Q: The target is an ArsR family transcriptional regulator from Alphaproteobacteria.

Target sequence: MSGNVFEGYSDHFDAEVRLVILKALADEPAKAMSDSLIMVVLKEFAVRRSREYLHTQLDWLERQAGAVRLRKAGTAIIAHLTERGQEHLDRDGMIVGIKQPSLPR

Starting minibinder: MSERELEREIRRTQRQIGEVDAEAEPLRAKVAAAGLPGVRDMDRAWEFYLRKRKHVRRLRRLEAEYAALQ

Here is the predicted structure of the unmutated complex.
Amino acid sequence: MSGNVFEGYSDHFDAEVRLVILKALADEPAKAMSDSLIMVVLKEFAVRRSREYLHTQLDWLERQAGAVRLRKAGTAIIAHLTERGQEHLDRDGMIVGIKQPSLPR
Amino acid sequence: MSERELEREIRRTQRQIGEVDAEAEPLRAKVAAAGLPGVRDMDRAWEFYLRKRKHVRRLRRLEAEYAALQ
Repeated sequence: MSGNVFEGYSDHFDAEVRLVILKALADEPAKAMSDSLIMVVLKEFAVRRSREYLHTQLDWLERQAGAVRLRKAGTAIIAHLTERGQEHLDRDGMIVGIKQPSLPR
Repeated sequence: MSERELEREIRRTQRQIGEVDAEAEPLRAKVAAAGLPGVRDMDRAWEFYLRKRKHVRRLRRLEAEYAALQ
């Protein structure tokens, strides 16, 4: 039983990484980032996984969650935040498998 | 902005990035040692990320303006 196609499943690490990706996309003016730039962002959070790992997470975010839309640009993958992904970040319709954003204190 | 003023602002922005990195280093080391960051650690890391990101964006704009004067 593999975890990369589980509907509604992920371990805690994957769920955290998915949240970081969505938050980084939302912070961009264009709501989009290349996979290379996302790799740089993840390193800021001490996530030291492969580019292949990132591609697995991006595929999940698109196919299972509908939280991003992926576009190929040459060898790069460009991830765009969708309305569904933004709704998760606003806590307006949580997506199972992505960490909930923290509530303001 | 003159070339000299741009150089000063570039250096200042680079120092601000270094200050954020230095301030974030203990947290980054803690998270790396733990292997799986906790919720509060990730929220704190996000705060540092946002502070640094503003300076990085400013630096890119200043560098582009500086290059245009060359």

A: Every structure and outcome here is predicted rather than measured.

Q: What does W46→Q do? The binder's tryptophan, in helix 2, rests against target K23, A24 and F45.

A: This variant is expected to be a far weaker binder, and it has no reliable pose. Glutamine probably cannot supply the broad nonpolar face that covers this patch.

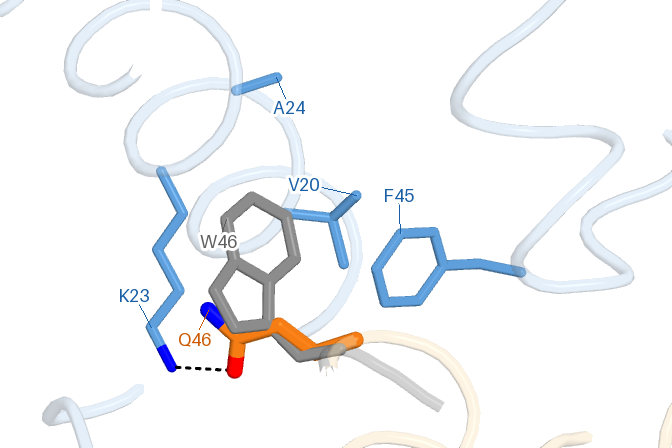
W46→Q, with the old side chain gray, the new one orange, and target V20, K23, A24 and F45 blue. Here and below, any dashes link polar atoms that lie close in one sampled model; the text follows the consensus of the predictions, so the two can differ.

Q: What about M42→K/D43→L in helix 2? M42 touches target E16 and F45, and D43 hydrogen-bonds to target S102.

A: The pair is computed to be unfavorable. Its placement is uncertain, so the cost could come from a charge beside F45, the missing hydrogen bond, or both.

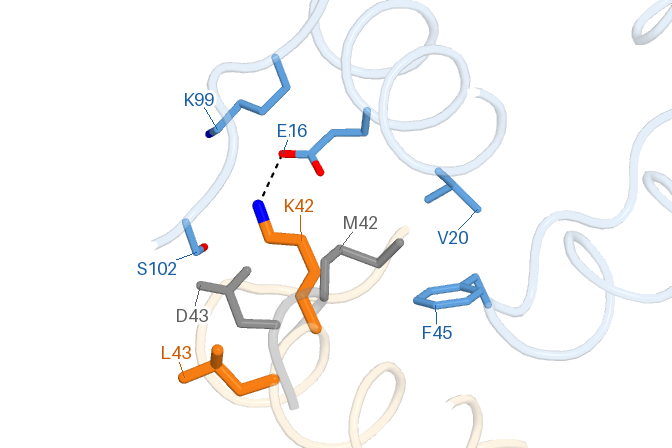
M42→K/D43→L with target E16, V20, F45, K99 and S102.

Q: Binder Y49, also in helix 2, lies against target V41, E44 and F45. How does Y49→L fare?

A: A weaker binder is expected, with no dependable pose. Leucine is hydrophobic too, but may lack the reach to span those residues.

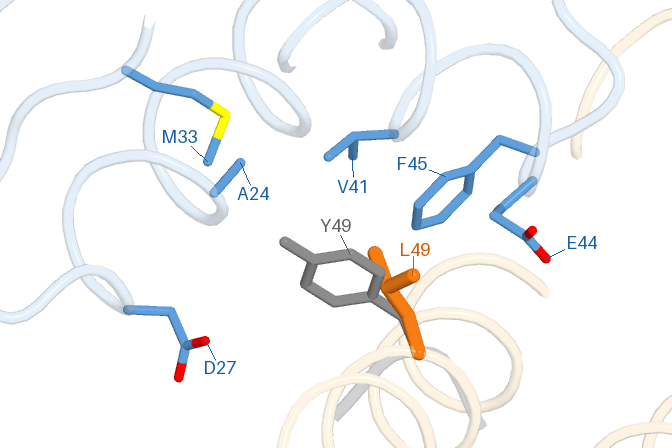
Y49→L near target V41, E44 and F45.

Q: Further along that helix, R57 forms salt bridges with target D27 and E28 and hydrogen-bonds to the D27 backbone. What of R57→H?

A: It is computed to be unfavorable, and its contacts are unresolved. Histidine, shorter and mostly neutral, is probably a poor partner for two acids.

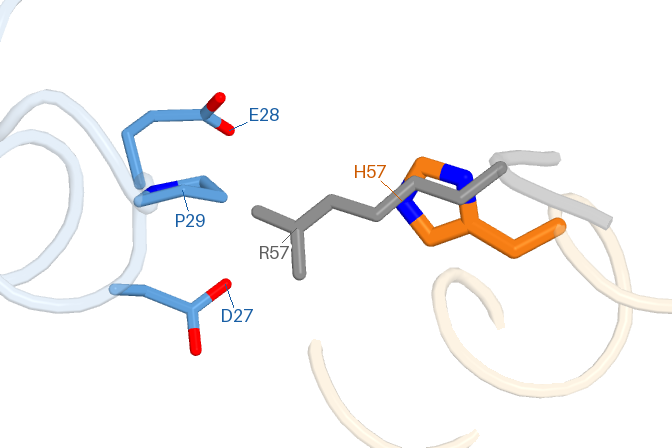
R57→H beside target D27, E28 and P29.

Q: And W46→F, changing the ring that meets target K23, A24 and F45?

A: This is expected to be a weaker binder. No clear pose emerges, but the smaller ring presumably covers less of the patch.

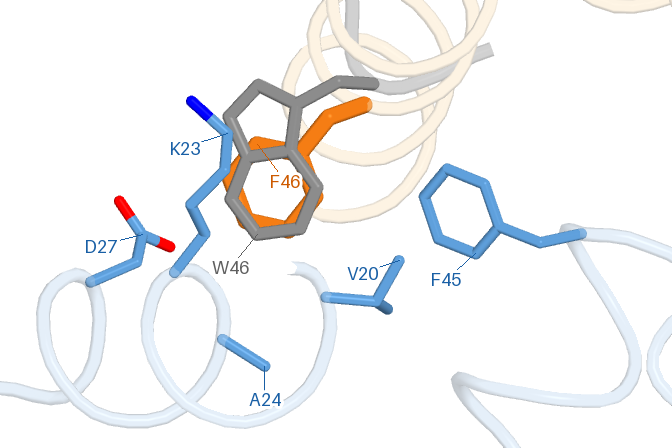
W46→F facing target K23, A24 and F45.

Q: D43→Y/Y49→S alters the partner of target S102 and the ring against target V41, E44 and F45. What follows?

A: Together they are computed to be strongly unfavorable, with no settled placement. Losing the ring at 49 is a plausible cause, though position 43 may contribute.

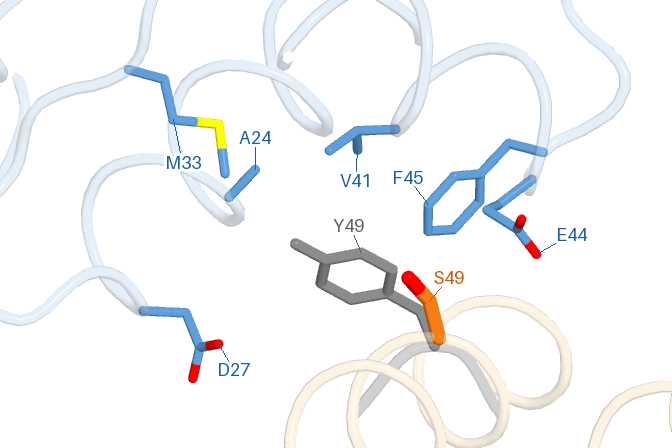
Y49→S laid onto the earlier design's pose, near target V41, E44 and F45.

Q: How about V39→W/W46→L? Binder V39 starts helix 2 against target K99, while W46 covers target K23, A24 and F45.

A: The variant is expected to bind more weakly and cannot be placed reliably. Shrinking W46 could explain that, although the added bulk at 39 is not tested separately.

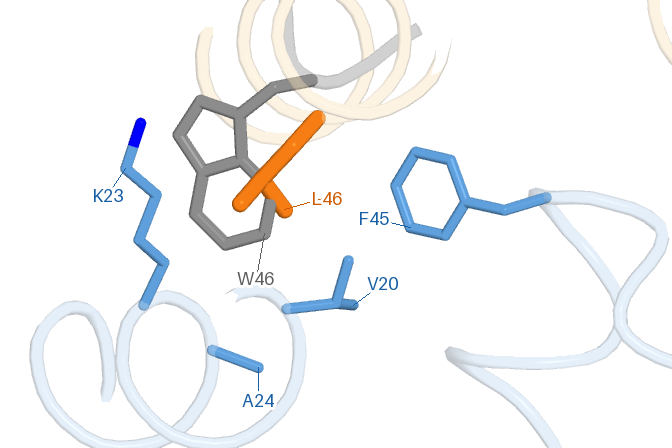
W46→L with target V20, K23, A24 and F45.

Q: Binder R53, in helix 2, makes a salt bridge with target E28. What happens with R53→M?

A: The replacement is computed to be favorable and gives the best design so far. Methionine only grazes target D27 and E28, while binder L50 now settles against D27. That packing may outweigh an exposed salt bridge.

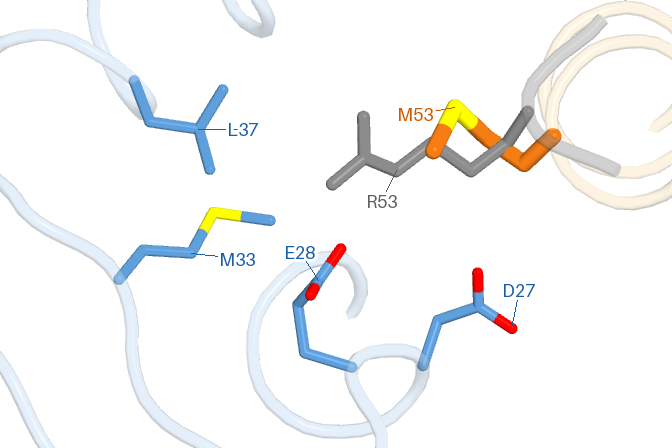
R53→M among target D27, E28, M33 and L37.

Q: With M53 carried forward, what does M42→S do where the binder meets target E16 and F45?

A: Weaker binding is expected. Serine just brushes E16 and no longer reaches F45, suggesting that methionine's long nonpolar chain fills useful space.

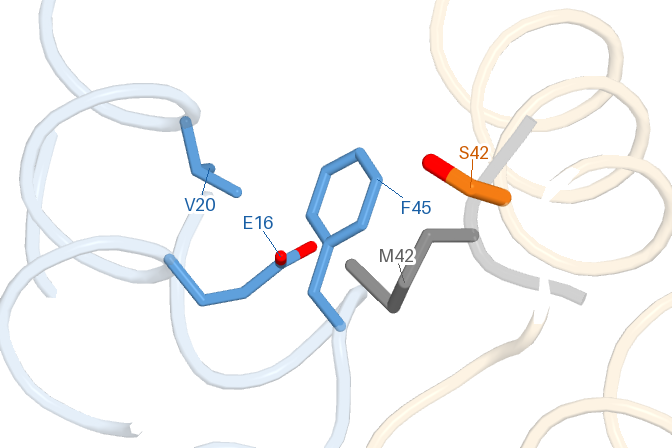
M42→S near target E16, V20 and F45.

Q: And D43→S, at the hydrogen bond to target S102?

A: It is computed to be unfavorable. Serine makes no lasting contact with the target, probably because it is shorter and uncharged.

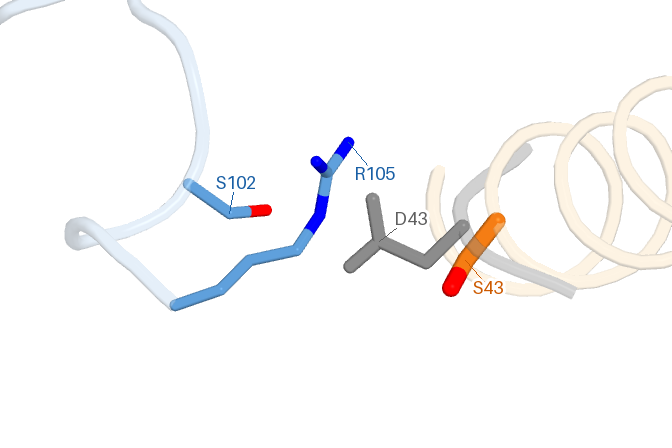
D43→S with target S102 and R105.

Q: Binder A32, in helix 1, skims target A46 and R48, and binder L50 leans on target D27. What about A32→S/L50→A?

A: This variant is expected to be a weaker binder. S32 gains a hydrogen bond to R48 and binder R57 presses against D27, but A50 falls out of contact. The lost leucine packing may outweigh those gains, though neither replacement is isolated.

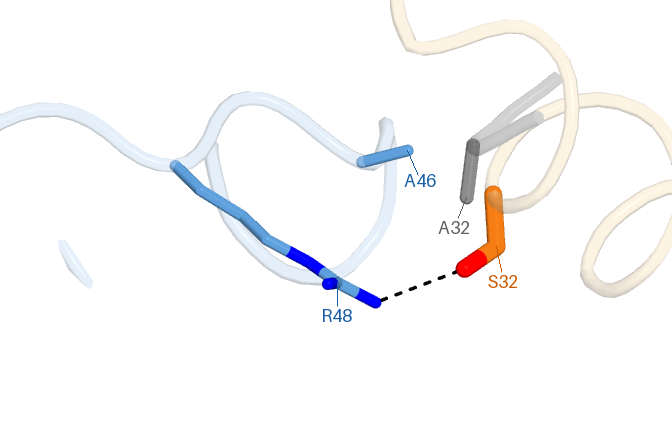
A32→S beside target A46 and R48.

Q: What comes of L36→I/R57→E? L36, in the binder's loop, touches target F13, and R57 pairs with target D27 and E28.

A: The combination is computed to be highly unfavorable, with no trustworthy pose. Glutamate would likely repel the two acids, while isoleucine's share is unknown.

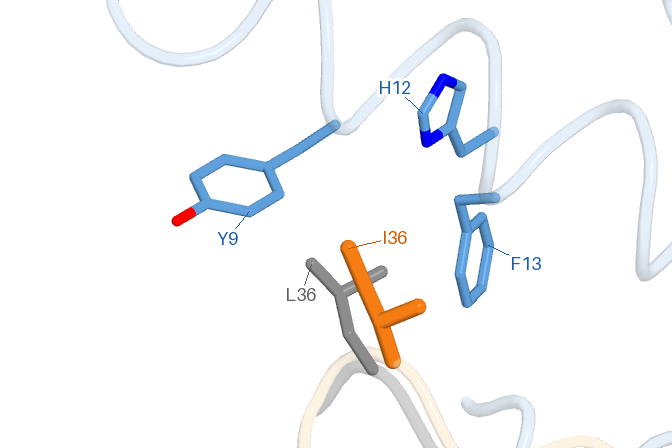
L36→I near target Y9, H12 and F13.

Q: And Y49→G/R57→K, changing the ring on target V41, E44 and F45 along with the partner of target D27 and E28?

A: A far weaker binder is expected, and its pose is uncertain. Glycine removes the ring and may loosen the helix. Lysine keeps the charge but may not reproduce arginine's hydrogen bonds.

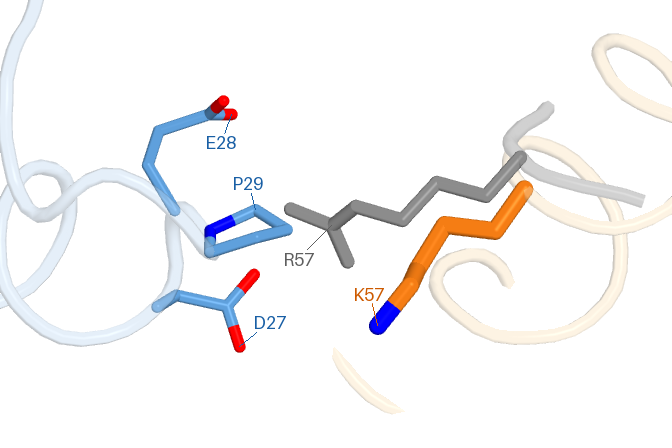
R57→K laid onto the earlier design's pose, with target D27, E28 and P29.

Q: Binder R28, in helix 1, forms a salt bridge with target E44, and binder L36 sits on target F13. How does R28→E/L36→V do?

A: It is computed to be unfavorable. The new glutamate has no stable target contact, and valine touches target Y9 instead of F13. Either the broken bridge or the shifted packing could be responsible.

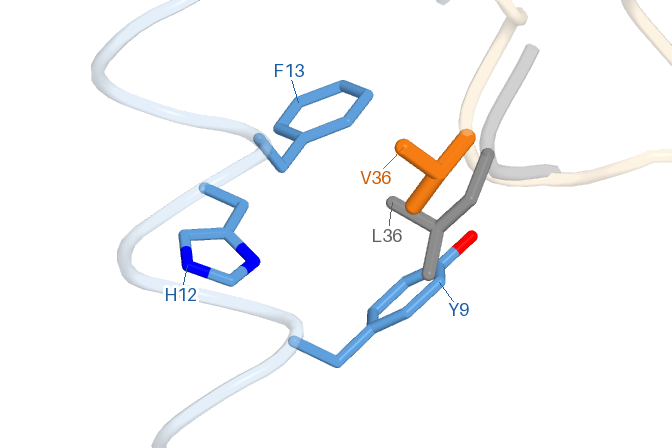
L36→V with target Y9, H12 and F13.

Q: What does W46→F do with M53 present? Here the tryptophan contacts target V20, K23, A24 and F45.

A: Again a weaker binder is expected. Phenylalanine keeps K23 and F45 but loses V20 and A24, supporting the idea that this patch suits the larger ring system.

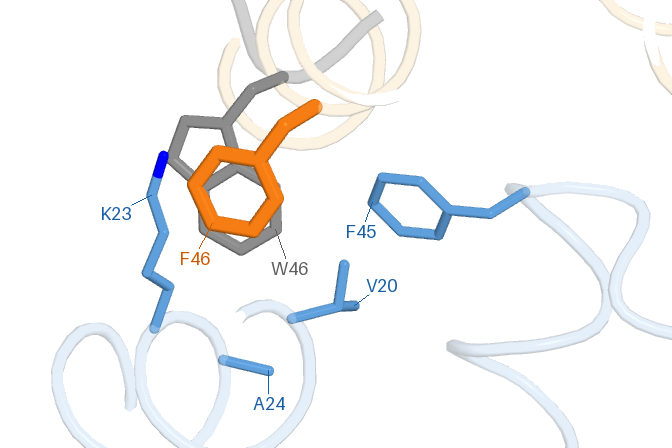
W46→F against target V20, K23, A24 and F45.

Q: Binder G38, in the loop, has no regular target contact, and V39 now only grazes target K99 and S102. What about G38→S/V39→S?

A: This is expected to be a stronger binder and becomes the best design so far. S39 hydrogen-bonds to target E16, while S38 stays out of contact. Binder R28 gains a hydrogen bond to the backbone of target E44, and binder L50 loses its packing with target D27. A hydroxyl near E16 plausibly helps, but neither serine can be credited alone.

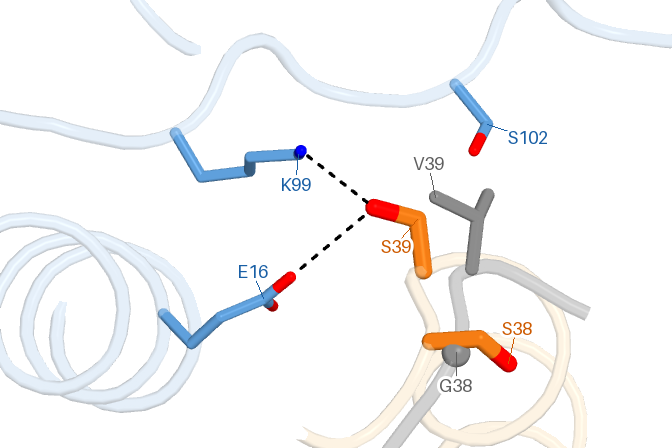
G38→S/V39→S near target E16, K99 and S102.

Q: Keeping both serines, what does V31→I do? This helix 1 valine rests on target A46.

A: It is computed to be favorable, making this the best design so far. Isoleucine touches the same alanine, so no new partner explains the gain, though its extra carbon may give a closer fit.

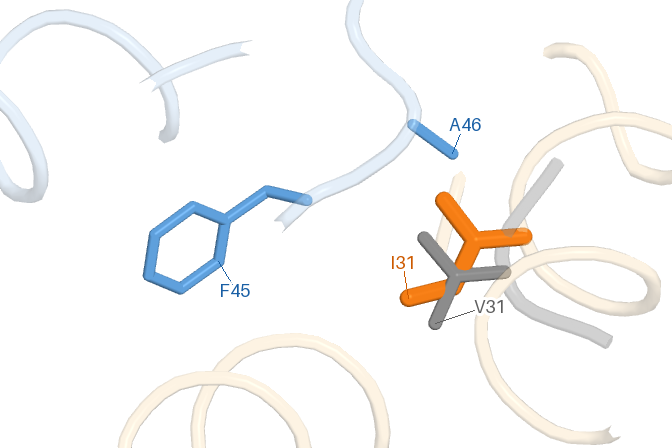
V31→I beside target F45 and A46.

Q: On that design, what of W46→E/Y49→R? W46 covers target K23, A24 and F45, and Y49 covers target V41, E44 and F45.

A: The variant is expected to be a much weaker binder. E46 still touches K23 and F45, and R49 meets A24 and F45 and forms a salt bridge with target D27. However, binder K52 loses its packing against E44, and binder R57 its bridge to target E28. The new charges apparently cannot substitute for two aromatic rings.

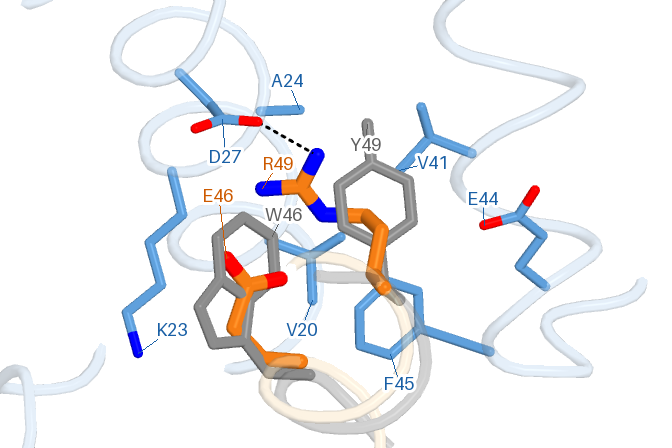
W46→E/Y49→R among target K23, A24, D27, V41, E44 and F45.

Q: Which design is best overall?

A: The one carrying V31→I/G38→S/V39→S/R53→M. It is expected to be a far stronger binder than the start, and its interface is predicted with confidence.

Final sequence: MSERELEREIRRTQRQIGEVDAEAEPLRAKIAAAGLPSSRDMDRAWEFYLRKMKHVRRLRRLEAEYAALQ

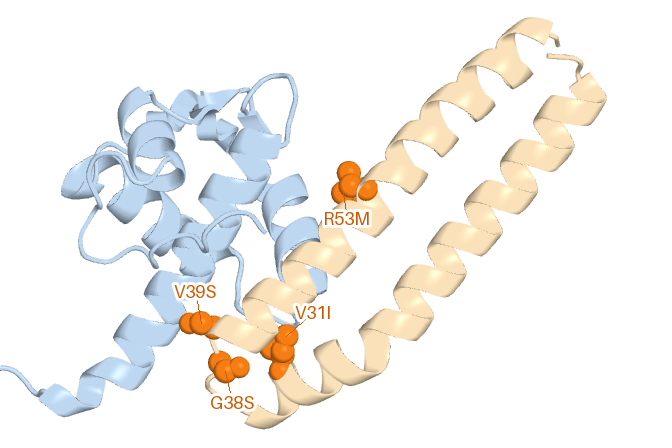
The whole final complex, with the target pale blue, the binder pale orange and side chains that differ from the start as orange spheres.

Q: What does this target want from a binder?

A: The predictions favor a nonpolar core around target F45, built from binder M42, A45, W46 and Y49. Tryptophan does best among the residues tried at 46, tyrosine beats leucine at 49, and methionine beats serine at 42. Nearby, they favor isoleucine at binder 31 against target A46, while binder L36 and P37 cover target Y9, H12 and F13.

Around that core, they favor matched polar groups: binder R57 with target D27 and E28, binder R28 and K52 with target E44, binder D43 with target K99 and S102, and probably serine at binder 39 with target E16. Not every salt bridge earns its place, since methionine outranks arginine at binder 53.

They disfavor shrinking the core side chains or making them polar, and every variant that gives up binder R57 or D43 falls behind. A new hydrogen bond or salt bridge seems a poor trade when it costs substantial packing.